# Interface Chemistry of a Nanobody Designed Against an Archaeal DUF3227 Protein

The target was a DUF3227 domain-containing protein from Archaea.

Target sequence: MMSMATRAREPSSTNPSGNFWPAQKSSGNSNSAPEEAFSSLLTGIVCDALSNALGRYVLDILASKGLLDDSDNPKEFDRELQSLFGNGASVLERIVVKDLYRKLSIPYDSDARFDYEKSLATAKEVCFVESRLK

Starting nanobody, numbered sequentially rather than by an antibody scheme: EVQLVESGGGLVQPGGSLTLSCAASGSTSGIHIMAWYRQAPGKKRELVAGINRGGSTDYMDSVKGRFTISRDNAKNSVYLQMNSLRAEDTAVYYCAALAVISNDLYYYWGQGTLVTVSS

The predicted pose of the binder on its target:
């Protein structure tokens, strides 16, 4: 008899086999071509979202003060956006996540509880796993 | 919500061929990547081959050129064509899927199908 729900509800962090795609790079110390690619994609999406919301002049000022340097650190970036925009930070963050998921062809569920850090971690893992398939 | 059913395992002689099949059912729209893993007695489970929704593939080095993963999106199925089988390919083969559901990652595993390569 086939199991109806073999490990179907477990989050990725509790998978009993460990990593779904084990990192089996034999090329040594090259840290992160995939991480650099993800960071570049994310920074571009963040720039577009902020430019559309704030205008290019304000974006350039914030960029010169280092706001975009933290775009690849979701916790710190969220903190900075909250400091600047209060309740508006989550609106910008939802736009970023929605555009990112669209670019990666990941279906976005707007009814799910929004969690910026988790949403980016999901997208990053998909991007990393897909880079292994090239 | 996603169930994976493997089939096609069995006993085969060295140099022979087998095709493994894995059918996915349930809430399959979130499945992004499907893969085959294998586990020989006393060894760690290892990735054999993977394929994403767009058809891009990857293989462990020892099976490149002998194994081919393919996907039939209409049937929600993935296949592993195994040729030029060797004794070291003997293992339980597991189908696995990575899905994004409610913006979160889920991993699903089948129950496994035994492949024995022996004269």
């Amino acid at each position: 008899m086939m199991s109806m729900a073999t490990r179907a509800r477990e989050p990725s962090s509790t998978n009993p086999s460990g990593n779904f795609w084990p990192a089996q790079k034999s090329s040594g110390n090259s840290n992160s071509a995939p991480e650099e690619a993800f960071s570049s994609l994310l920074t571009g999406i963040v720039c577009d979202a902020l430019s559309n919301a704030l205008g290019r002049y304000v974006l350039d000022i914030l960029a010169s003060k280092g706001l975009l340097d933290d775009s690849d650190n979701p916790k710190e970036f969220d903190r900075e956006l909250q400091s600047l925009f209060g309740n508006g930070a989550s609106v910008l963050e939802r736009i970023v996540v929605k555009d990112l998921y669209r670019k990666l062809s990941i279906p976005y569920d707007s009814d799910a509880r929004f969690d910026y850090e988790k949403s980016l971690a999901t997208a990053k893992e998909v991007c990393f796993v897909e880079s292994r398939l090239k | 919500e996603v169930q994976l059913v493997e089939s096609g395992g069995g006993l085969v002689q060295p140099g022979g061929s087998l095709t493994l099949s894995c059918a996915a059912s349930g809430s399959t729209s979130g499945i992004h990547i499907m893969a085959w893993y294998r586990q020989a007695p006393g060894k760690k489970r290892e990735l054999v081959a993977g394929i994403n929704r767009g058809g891009s593939t990857d293989y462990m080095d020892s099976v490149k050129g002998r194994f081919t993963i393919s996907r039939d999106n209409a049937k929600n199925s993935v296949y592993l064509q195994m040729n030029s089988l060797r004794a070291e390919d003997t293992a339980v083969y597991y189908c696995a899927a990575l899905a994004v559901i409610s913006n979160d990652l889920y991993y699903y595993w089948g129950q496994g199908t035994l492949v024995t390569v022996s004269s």

All structures and binding effects described here were predicted by computation, not measured.

## The CDR1 and CDR2 face and the CDR3 tip

In the first round, A35W/N52H, when placed in the starting design, shifted predicted binding unfavorably. Binder A35 had rested against target W21, and N52 against target L133. The variant could not be placed reliably, so crowding by the larger rings was only a possible explanation. The starting sequence remained the working design.

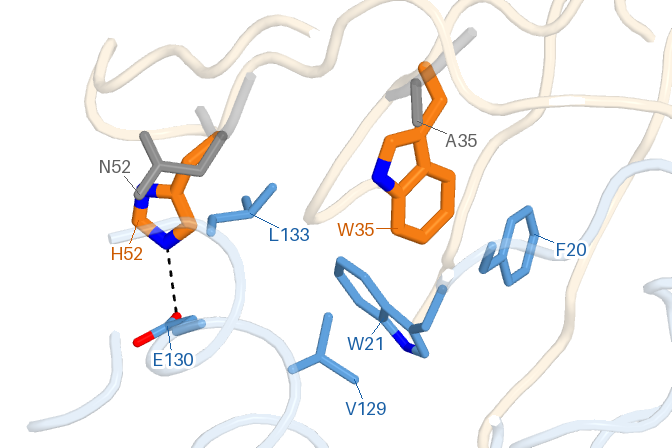
A35W/N52H is shown near target W21 and L133, with old side chains in gray, new ones in orange and target residues in blue. The close-ups each come from a single predicted structure, whose polar contacts are dashed; the text follows the consensus of the predictions, so the two can differ.

The V100W/N103L variant was predicted to bind less tightly than the working design. Binder V100 had touched target I106 and T122, while N103 lay against target Y101, Y108 and D109 and hydrogen-bonded to the D109 backbone. A leucine side chain cannot form that bond, but without a dependable model neither swap could be blamed alone.

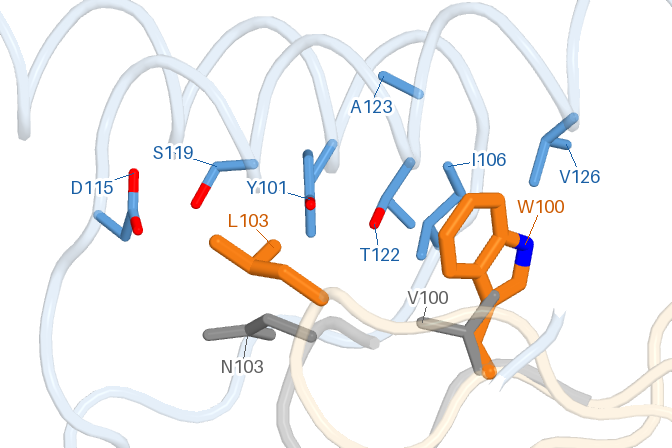
V100W/N103L is overlaid on the earlier pose, near target Y101, I106 and T122.

Simulations predicted that I33Y/S56L/Y107L would bind less favorably than the working design. Binder I33 had occupied a hydrophobic patch of target W21, V129 and L133, which S56 only grazed. Binder Y107 had met target F20 and hydrogen-bonded to E125. The variant's placement was uncertain, leaving the cause open.

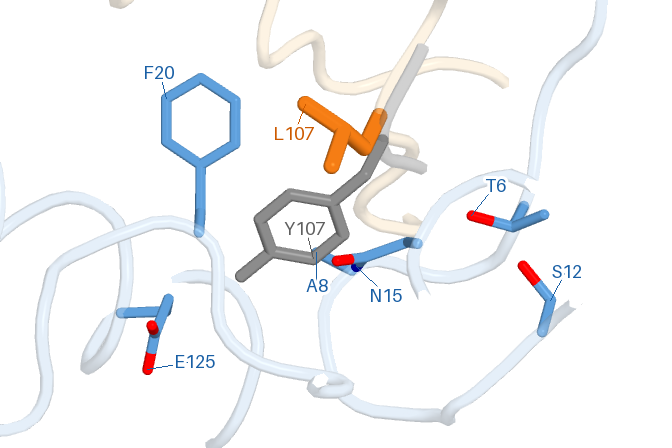
Y107L is shown near target F20 and E125.

With I33M/S56P in place, the modelled target was engaged about as well as by the working design. The flexible methionine kept the isoleucine's partners and also reached target F20, while proline met target K134. These extra contacts brought no clear advantage, and neither swap was retained.

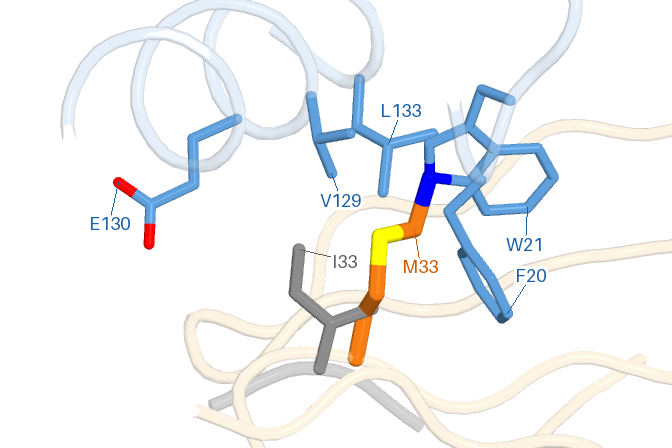
I33M is shown among target F20, W21, V129 and L133.

## The CDR3 flank and CDR2

D58N/Y107Q shifted predicted binding favorably and entered the working design. Binder N58 kept contact with target L133 but not R132, and Q107 stayed against target F20 without the tyrosine's bond to E125. Elsewhere, binder H32 traded its packing against target E130 for I106, and binder L98 reached target V129. Because the swapped residues only lost contacts, the gain may have come from this resettling.

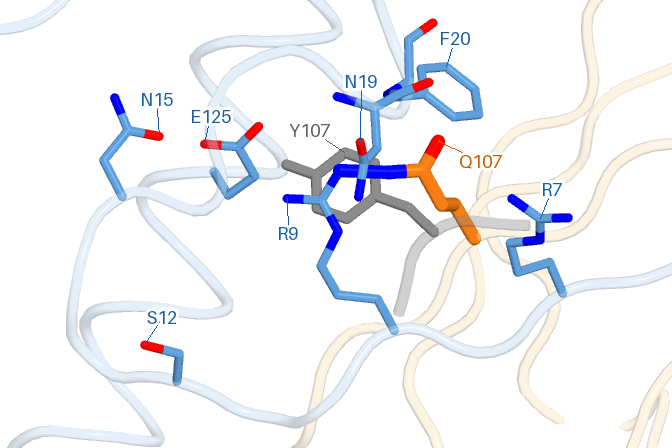
Y107Q is shown near target N19, F20 and E125.

The N58D/N103G/Q107Y variant was computed to bind less tightly than the working design and gave no trustworthy complex. It undid both previous swaps and removed the side chain lying against target Y101, Y108 and D109. Since it differed from the starting sequence only by N103G, the uncertain pose suggested that a side chain at 103 helped to anchor the loop.

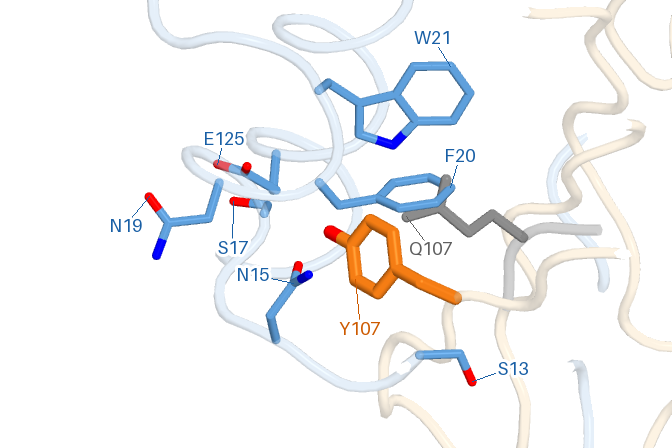
Q107Y is shown near target F20, W21 and E125.

In simulations, S102R/Y106M/Y108R was predicted to bind less favorably than the working design. Binder R102, like the serine, only skimmed target D109 and A112. Binder Y106 had leaned on target R9 and P11, whereas methionine merely brushed P16, and binder R108 lost the tyrosine's faint contact with target T6 and A8. Lost aromatic packing may have mattered, although the pose also moved.

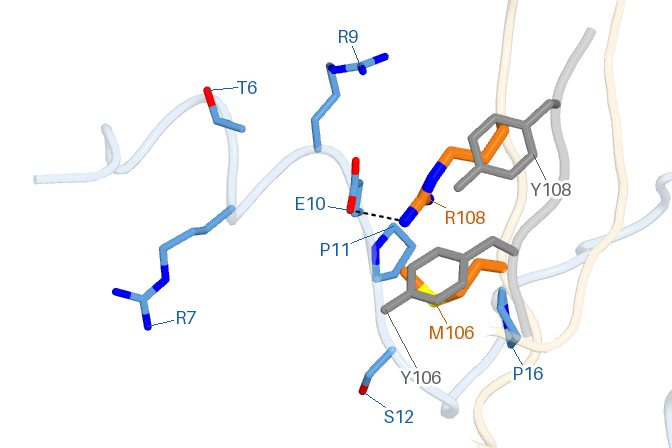
Y106M/Y108R is shown near target T6, R9, P11 and P16.

With N52Y/D104N in place, predicted engagement was worse than for the working design. Binder N52 had scarcely reached target E130, but D104 had touched target P11 and formed a salt bridge with K118. Removing that charge was a plausible cost, though no reliable structure emerged to separate it from the added tyrosine.

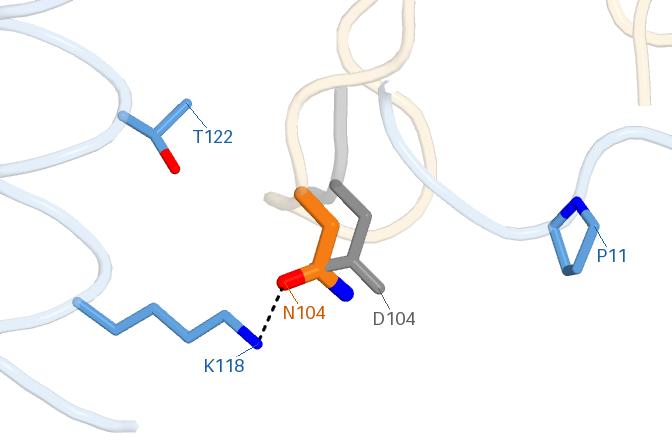
D104N is shown near target P11, K118 and T122.

## The target's helical surface

I33V/G50D/Y59G shifted predicted binding favorably and was carried forward. The smaller binder V33 touched target W21 and V129, where isoleucine had touched V129, E130 and L133. Binder D50 formed a salt bridge with target R132, which glycine could not supply, while position 59 made no lasting contact before or after. Binder T57 also gained a backbone hydrogen bond with target K134. The new charge pair was an attractive explanation, but it was not tested alone.

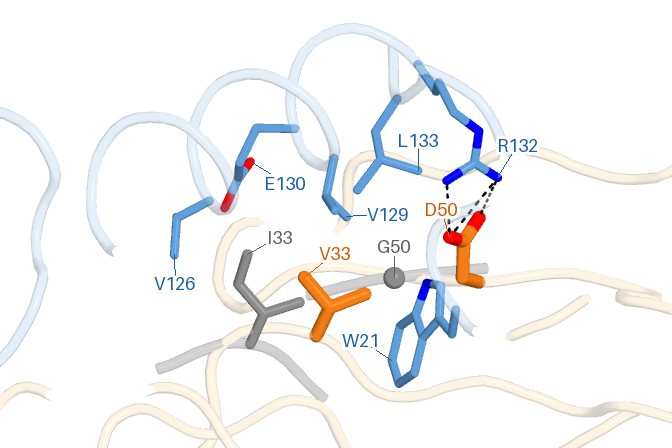
I33V/G50D is shown near target W21, V129 and R132.

The H32R/N103W variant was predicted to bind more tightly and became the working design. Binder H32 had hydrogen-bonded to target E130; in the shifted pose, arginine formed a salt bridge there and bonded to the backbone of target L104 and S105. Binder W103 gave up the asparagine's contacts with target D109 but kept Y101, Y108 and the bond to T122. It also spread across target A112, R113, F114, K118 and S119 and hydrogen-bonded to the R113 backbone. An indole offers both a broad surface and a hydrogen-bond donor, unlike the leucine and glycine tried earlier, although either swap could have driven the gain.

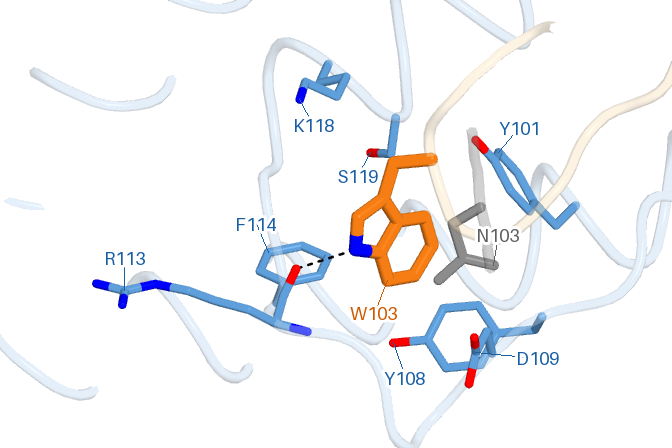
N103W is shown among target Y101, Y108, R113, F114 and K118.

## Around target F20, W21 and R132

In simulations, D50V/A97M/Q107L was computed to bind less favorably than the working design. Binder V50 exchanged the salt bridge to target R132 and a hydrogen bond to W21 for nonpolar contact with F20, W21 and L133. Binder M97 lost the alanine's marginal contact with target W21, and L107 met target N19 and F20 instead of F20 and W21. Hydrophobic packing apparently did not replace the polar interactions, though the pose changed too.

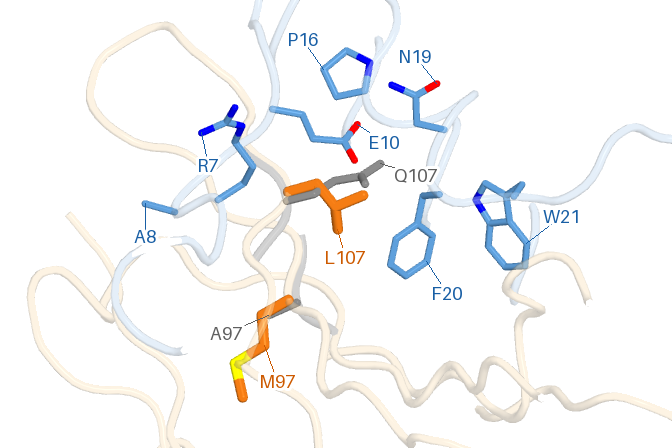
A97M/Q107L is shown near target N19, F20 and W21.

With N52H/Q107I in place, the modelled target was engaged far worse than by the working design. Binder H52 kept target L133 but lost the asparagine's hydrogen bond to E130. Binder I107 kept target F20, left W21 and reached T6 and A8. As the nanobody moved, its D104 gained salt bridges to target R7 and R9, while its D50 lost R132. The new contacts near the target's N terminus seemed a poor exchange for those on the helix.

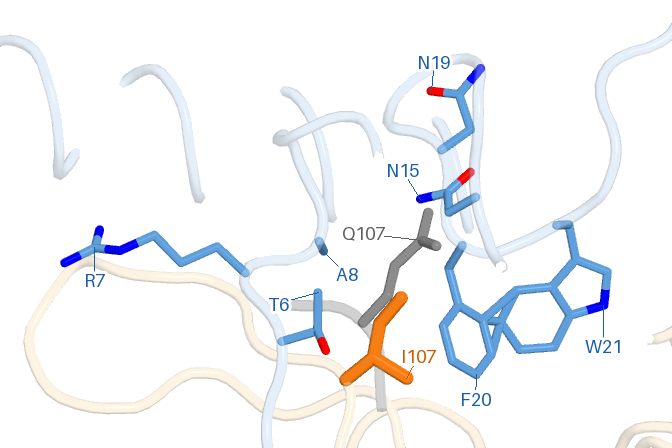
Q107I is shown near target T6, A8 and F20.

D50I/L98P/L105V, when placed in the working design, caused a large unfavorable shift in predicted binding. It removed the binder's charge opposite target R132 and replaced the leucines that met target W21 and V129 (L98) and E125 (L105). Proline may also have distorted the CDR3 backbone, but no credible pose was available to show this.

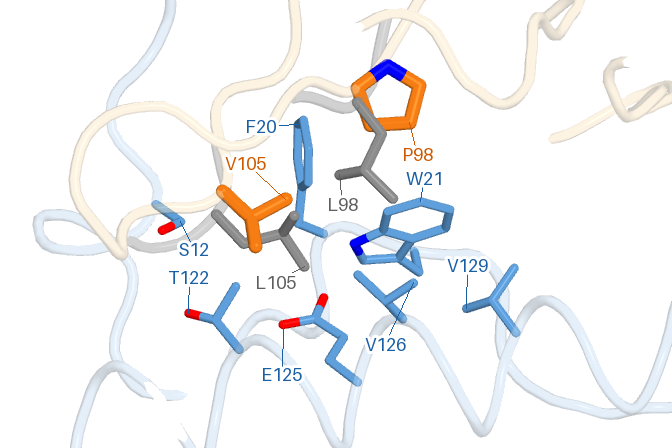
L98P/L105V is shown near target W21, E125 and V129.

The A35I/N52P variant was predicted to bind far less tightly than the working design. Binder I35 still touched target W21, whereas P52 kept only target L133 and lost the bond to E130. The pose moved, and binder D50 again parted from target R132. The resemblance to the N52H/Q107I round suggested that N52 helped to hold CDR2 against the helix, although it was never swapped alone.

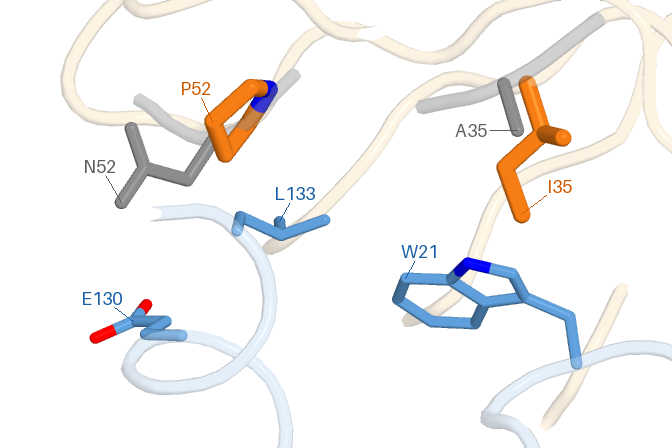
A35I/N52P is shown near target W21, E130 and L133.

## The edges of the interface

In simulations, Y106F/Q107D was predicted to bind about as favorably as the working design and was not adopted. Binder F106 reached target P11, where tyrosine had no stable partner, while D107 left target F20 and only grazed W21. In the altered pose, binder Y37 engaged target F20 and binder D50 lost its bond to W21. These gains and losses may have offset one another.

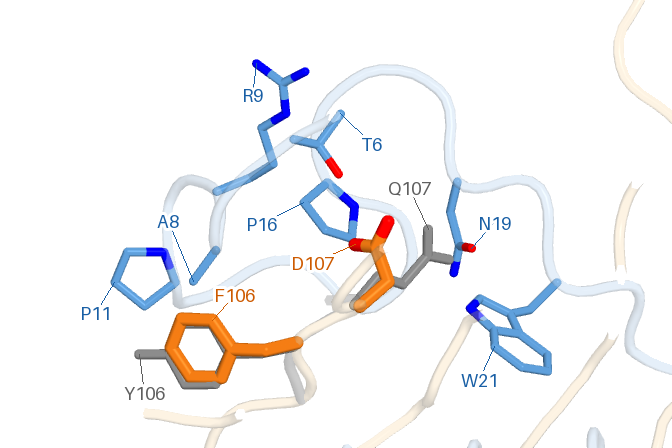
Y106F/Q107D is shown near target P11 and W21.

With T57H/L105A in place, predicted engagement was worse than for the working design. Binder H57 preserved the backbone bond to target K134, which needs no particular side chain. Binder A105 bonded to target T122 through its backbone but lost the leucine's packing against E125. Shortening that side chain was a plausible cost, although binder R32, V33 and N52 also lost some packing.

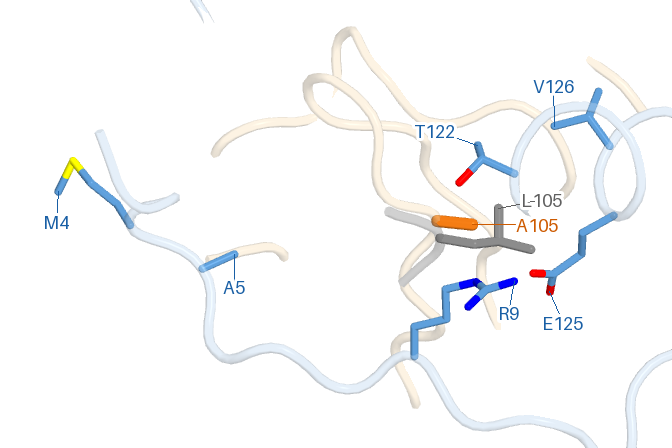
L105A is shown near target T122, E125 and V126.

## The interface as a whole

The best design overall carried H32R/I33V/G50D/D58N/Y59G/N103W/Y107Q. It was predicted to bind far better than the starting nanobody, and its interface was modelled with confidence.

Final sequence: EVQLVESGGGLVQPGGSLTLSCAASGSTSGIRVMAWYRQAPGKKRELVADINRGGSTNGMDSVKGRFTISRDNAKNSVYLQMNSLRAEDTAVYYCAALAVISWDLYQYWGQGTLVTVSS

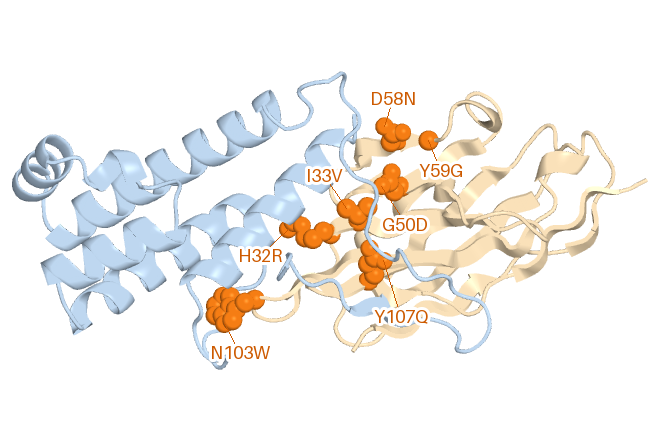
The final complex is shown with the target in pale blue, the binder in pale orange and the side chains that differ from the start as orange spheres.

Because swaps were made in groups, the preferences at individual positions remained inferences. The predictions favored a binder that matched the target's helical charges: arginine at 32 and a hydrogen-bonding asparagine at 52 for target E130, aspartate at 50 for R132, and aspartate at 104 for K118. They also favored a large aromatic donor, tryptophan, at binder 103, among target Y101, Y108 and F114. Small to medium aliphatic residues at binder 33, 35 and 98 covered target W21, while binder V100 and L105 lay against target T122 and E125, respectively. Binder 107 accommodated a polar residue smaller than tyrosine.

The predictions disfavored combinations that removed the acids at binder 50 or 104, replaced N52, enlarged A35, shortened L105 or put proline at 98. New hydrophobic or peripheral contacts did not compensate when the polar links to target E130 or R132 were lost.